The target is a DUF5666 domain-containing protein from Pigmentiphaga litoralis.

Target sequence: MTALSLAVLCSLAVAHGDWPAQHGGIMNEGGETSFELIQKGKATTVCLSDHGKPIATRGATGTLQVTRAGKETRHDIKAVANGNCLAASGAVMALRAGDTALARVEQADGSVVIGRFAVR

Starting nanobody, numbered sequentially along the chain: QVQLVETGGGLVQAGGSLRLSCAASGNIFSITRMGWYRQAPGKQRELVAAINSGGYKTYADSVQGRFTISRDNAKNAVYLQMNSLTPEDTAVYFCNAKVLGEEDSPIVYDYWGQGTQVTVSS

This is the structural model for those sequences.
Amino acid sequence: MTALSLAVLCSLAVAHGDWPAQHGGIMNEGGETSFELIQKGKATTVCLSDHGKPIATRGATGTLQVTRAGKETRHDIKAVANGNCLAASGAVMALRAGDTALARVEQADGSVVIGRFAVR
Amino acid sequence: QVQLVETGGGLVQAGGSLRLSCAASGNIFSITRMGWYRQAPGKQRELVAAINSGGYKTYADSVQGRFTISRDNAKNAVYLQMNSLTPEDTAVYFCNAKVLGEEDSPIVYDYWGQGTQVTVSS
């Protein structure tokens, strides 16, 4: 754990590409909306932002699909209180290199945002 | 490709009740939000109530506490229970659905019914 790495990551946020993880999670690839997938203990959470600014998820619902070796498993995710995150209702397998995931979020107003993850 | 069919409009005395129903059919992967809008003569169409697929509800201030929206996801249907009606509720009521046609696309299209007349006499 190196404190110097955090300062360098802030500098990289100005460069082209995806925004850096803020909680040590996995960031989605591409797209306009940034998704951070966080697995801590038995909990799995997806947090949404736009250019570093949190996107409110009140009233939002969605799914997280995880794929390993071509086998898909789907999990419901629901907004966590009045923040920018959604949490899975049950256990999600710990992701490892070669896995992919897809988060599909339906906002309260009926709009949809999709985040795709490739675990390295 | 998607059709919405409204039922339940009509003439009712002030203080009365009506229940509107709307069912969607066609090429639908998911309906992310359903709702009711209304338009009185000479006025802009306004939102009355909406409900998303997760059950999150939105109401216009003018109907809060008198109207209740609900949906049946299995039937692709939305319902509006309208109680304590007043002449100011007189309008054509339109069903709206925001439809996702493909699972892996974020593109959502709006579909509208042809409207059903609600008339509240004093």

All structures and binding effects described here are computed, and however plausible, they have not been measured.

The first candidate, Y56H in the nanobody's CDR2, is predicted to bind worse than the starting design. Tyrosine lies against target loop residues R58, G59 and A108. Histidine keeps G59 and A108 but loses R58, which suggests that the smaller ring covers too little of this patch. The starting design remains the reference.

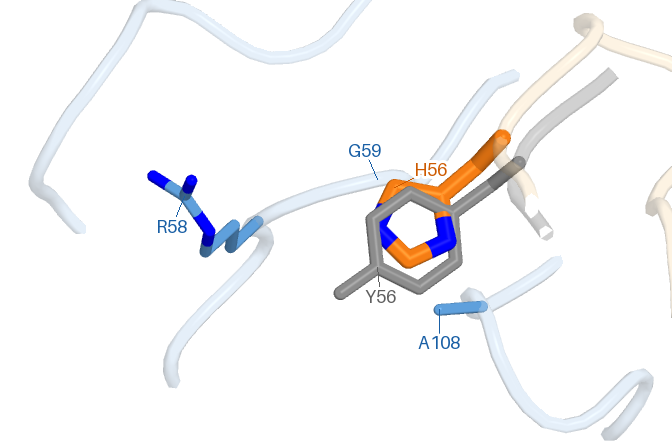
Y56H beside target R58, G59 and A108, with the old side chain in gray, the new one in orange and target residues in blue. Each close-up shows one of several predicted models, with close polar atoms joined by dashes; some don't hold up in repeat predictions, and the text doesn't count them.

With D104E in CDR3, the modelled interaction gets stronger. Aspartate offers only a backbone hydrogen bond to target R116. Glutamate keeps that bond, adds a salt bridge to the same arginine and rests against target L102. The extra methylene probably gives it the reach to use this surface. This candidate becomes the reference.

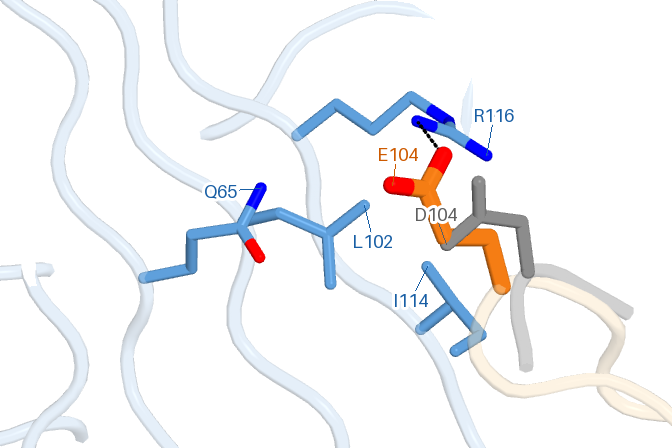
D104E with target Q65, L102, I114 and R116.

Next door, E103D is predicted to bind worse. Glutamate has a salt bridge to target R74 and a backbone hydrogen bond to target R104. Aspartate keeps both and even pairs with R104's charge. But in CDR1, F29 loses its contact with target R104 and S30 its hydrogen bond to target E106. The shorter acid may shift the fit at CDR1's expense, and E103 stays.

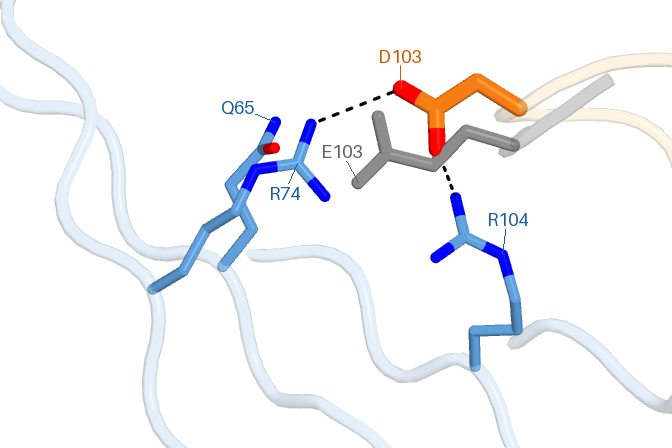
E103D with target Q65, R74 and R104.

G54F/P106V is predicted to bind far worse. In the reference, CDR2's G54 just grazes target T61, while CDR3's P106 sits on the hydrophobic target pair V112 and I114. The candidate cannot be placed reliably, so its contacts are unknown. Phenylalanine might crowd T61, or losing proline might loosen the loop. Neither swap is kept.

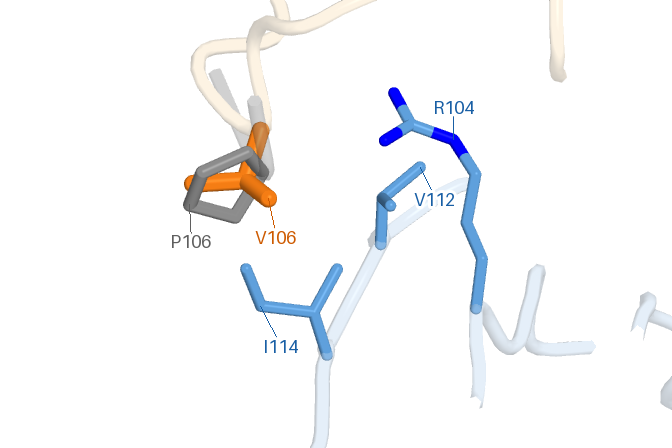
The P106V swap with target R104, V112 and I114.

The modelled interaction also gets much weaker with N52R/Y56D, both in CDR2. N52 normally hydrogen-bonds to the backbone of target G59 and Q107 and touches A108, while Y56 covers the nearby loops and here hydrogen-bonds to target R58. No dependable binding arrangement emerges. A long arginine and a small acid may be poor substitutes for this close fit, and both are dropped.

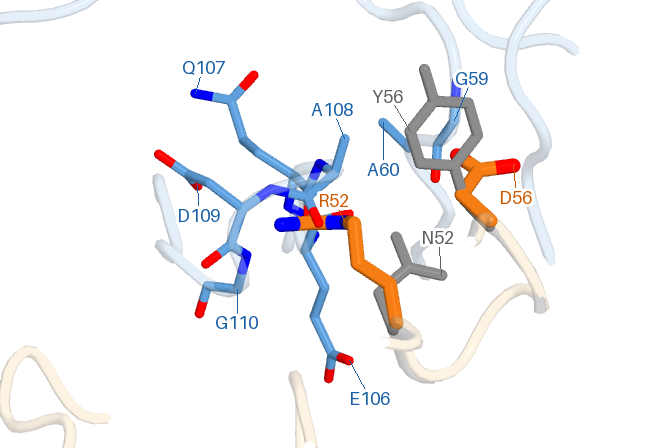
N52R/Y56D overlaid on the reference pose, with target G59, A60 and E106 through G110.

N52D/K98R/P106L is predicted to bind far worse, and its position on the target is uncertain. It changes N52's backbone bonding, K98's contact with target G110 and P106's hydrophobic seat all at once. Aspartate lacks asparagine's hydrogen-bond donor, which could matter, but the loss cannot be pinned on one swap. The reference stands.

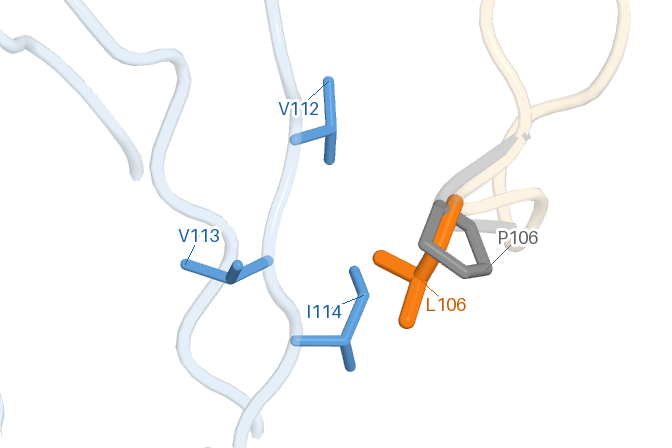
P106L overlaid on the reference pose, with target V112, V113 and I114.

For S105M in CDR3, the modelled interaction gets much weaker. Serine only brushes target V112 and I114, and methionine only brushes I114. That small difference does not explain so large a drop. Serine stays.

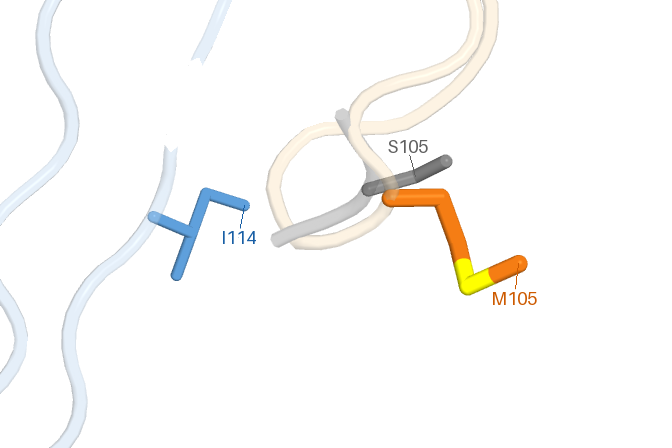
S105M beside target I114.

E102R/E104K, both in CDR3, is predicted to bind better. Neither glutamate nor arginine at nanobody position 102 makes lasting contact with the target. At 104, lysine keeps the contact with target L102 and the backbone bond to R116, but trades the R116 salt bridge for one with target E72. This spot seems able to take either charge, although the gain cannot be assigned to one swap. Both enter the reference.

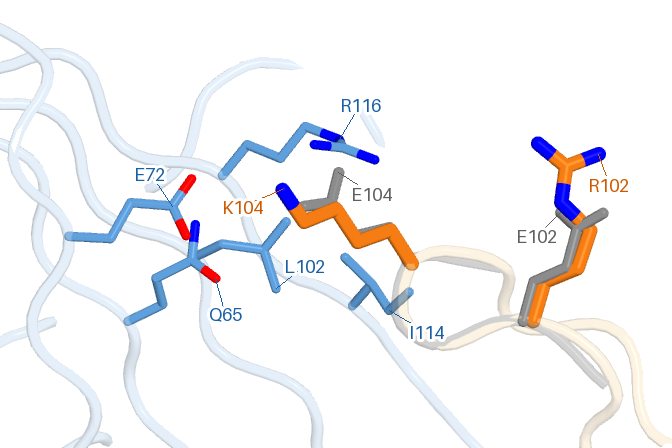
E102R/E104K with target Q65, E72, L102, I114 and R116.

S53N/G54Y/S105I is predicted to bind far worse, with no trustworthy placement. S53 in CDR2 normally hydrogen-bonds to target E106, while G54 and S105 only skim the surface. All three side chains grow, so crowding is a possible cause. The candidate is set aside.

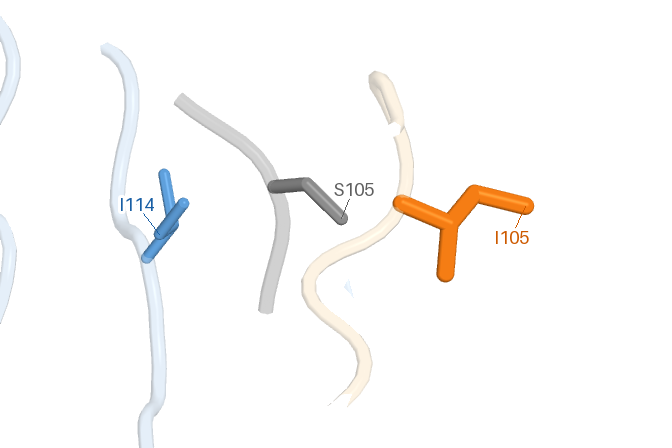
S105I overlaid on the reference pose, beside target I114.

With R33K/K104W/I107N, the modelled interaction gets stronger. In CDR1, lysine touches target D109 and G110 just as arginine did, and CDR3 position 107 has no stable contact before or after. The clearest change is at nanobody position 104. Tryptophan gives up the links to target E72 and R116 and spreads across target Q65, L102, A103 and R104. Nearby, P106 loses target V112 but keeps I114.

A broad ring lying on the target's strands plausibly outweighs the lost polar bonds, though tryptophan is not tested alone. All three swaps are carried into the reference.

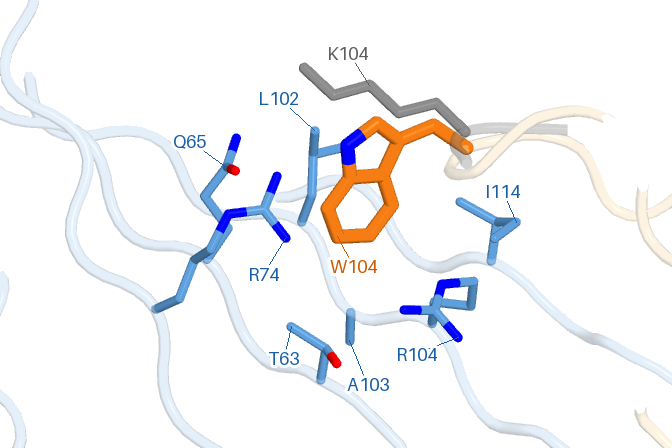
K104W with target T63, Q65, R74, L102, A103, R104 and I114.

T32G/N52K/Y56S is predicted to bind far worse. In the reference, CDR1's T32 nestles against target E106 and G110 and hydrogen-bonds to G110's backbone. Glycine removes that side chain, while the other swaps take away N52's amide and Y56's ring. The resulting complex is too uncertain to read, perhaps because several anchors go together. None of the swaps is retained.

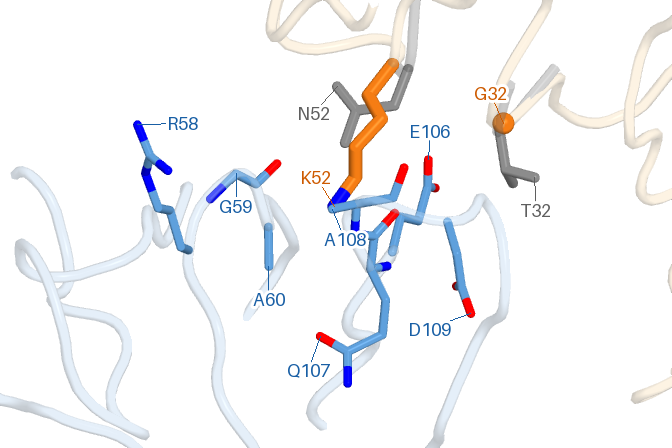
T32G and N52K overlaid on the reference pose, with target R58 through A60 and E106 through D109.

K98G in CDR3 weakens the modelled interaction. Lysine leans on target G110, whereas glycine makes no lasting contact. As with E103D, F29 also loses target R104 and S30 its bond to target E106. Lysine may therefore help hold the wider interface in place, and it stays.

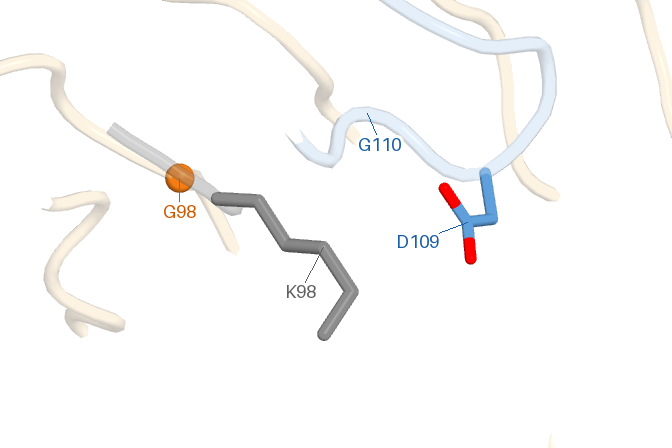
K98G with target D109 and G110.

V99I, also in CDR3, is predicted to bind about as well as the reference. Neither side chain holds a contact with the target, so the added carbon apparently has nothing to engage. Valine remains.

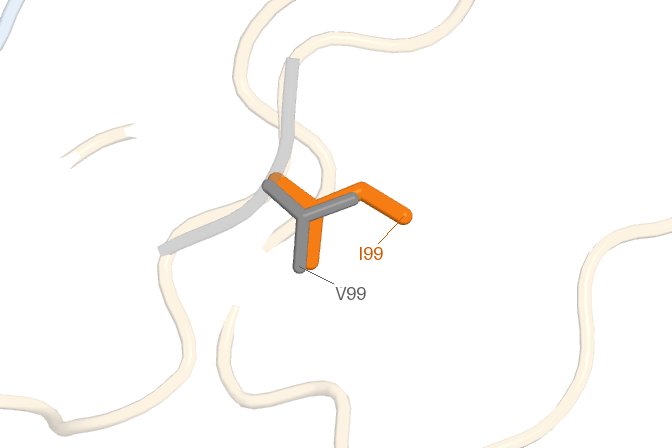
V99I, with no target residue close enough to be drawn.

Y56W leaves the modelled interaction essentially unchanged. Tryptophan still lies against target R58 and G59 but loses A108. Taken with the histidine result, this suggests that a ring large enough to reach R58 matters more than touching A108. The reference keeps tyrosine.

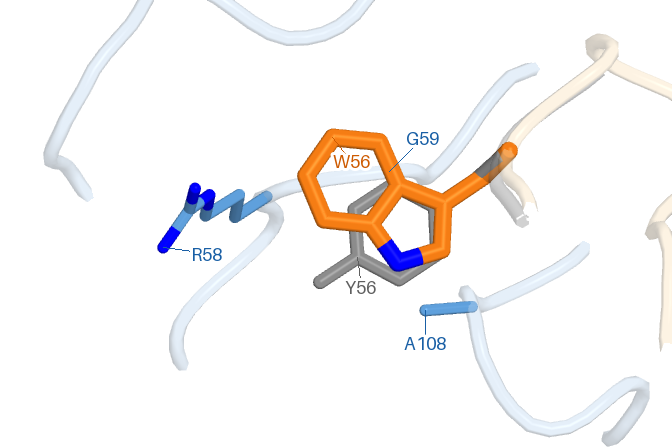
Y56W with target R58, G59 and A108.

S53L/V108I is predicted to bind far worse and finds no convincing placement. Leucine cannot supply S53's hydrogen bond to target E106, and isoleucine adds bulk where CDR3's V108 meets target V112. Burying an acid against leucine could be costly, but the effects are not separable. Both swaps are discarded.

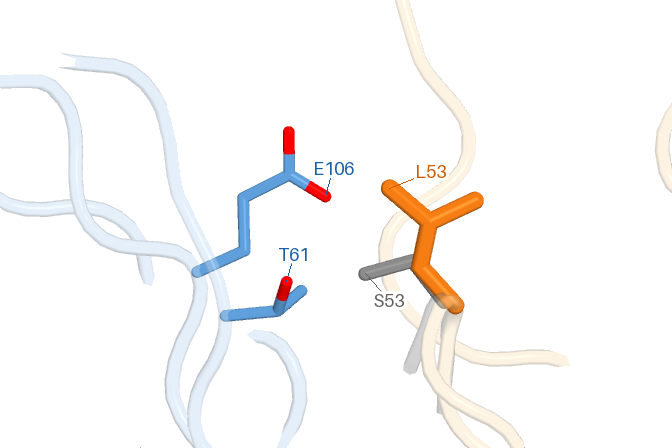
S53L overlaid on the reference pose, with target T61 and E106.

With T32K/S53H/S105Y, the modelled interaction gets much weaker, and the new contacts cannot be determined. T32 and S53 both meet target E106 with small hydroxyl-bearing side chains, and larger replacements may not fit. The candidate also enlarges S105, where methionine alone was costly. The reference is unchanged.

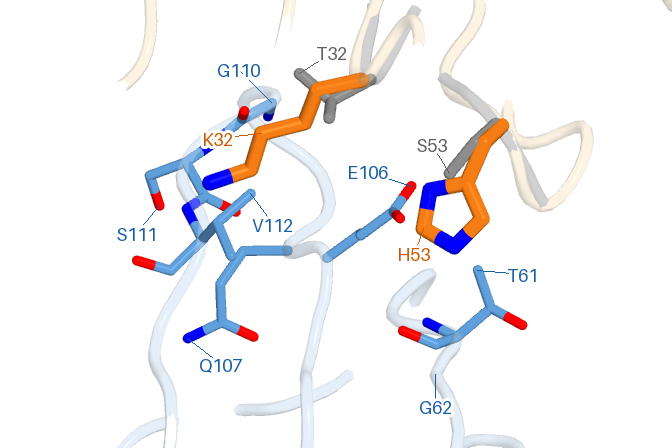
T32K and S53H overlaid on the reference pose, with target T61, G62, E106, Q107 and G110 through V112.

The best design is the one reached with R33K/K104W/I107N. Relative to the start it carries R33K/E102R/D104W/I107N, is predicted to bind far better and has a confidently modelled interface.

Final nanobody: QVQLVETGGGLVQAGGSLRLSCAASGNIFSITKMGWYRQAPGKQRELVAAINSGGYKTYADSVQGRFTISRDNAKNAVYLQMNSLTPEDTAVYFCNAKVLGREWSPNVYDYWGQGTQVTVSS

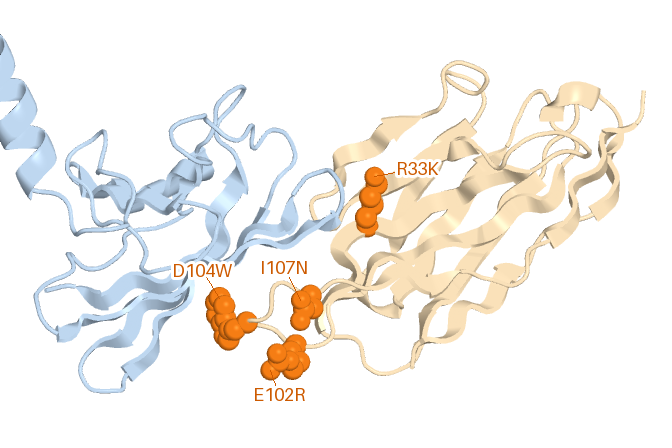
The final complex, with the target in pale blue, the nanobody in pale orange and side chains that differ from the start as orange spheres.

Against this target, the predictions favor small polar side chains around target E106 and the neighboring loop backbones, supplied by the nanobody's S30, T32, N52 and S53. They favor a large aromatic at nanobody position 56 to cover target R58 and G59, and keeping K98, which joins K33 against target G110. Target R104 is met by F29 and by E103, which also pairs with target R74 and does better as glutamate than as aspartate. The nonpolar L100, P106 and V108 cover target V112 and I114.

Nanobody position 104 appears to offer the most room. Every predicted gain includes a swap there to a side chain that reaches target L102, with tryptophan in the best design. The predictions argue against methionine at nanobody position 105, histidine at 56 and glycine at 98. They also discourage replacing T32, N52, S53, G54 or P106, although those positions are changed only in combinations, so their individual importance remains uncertain.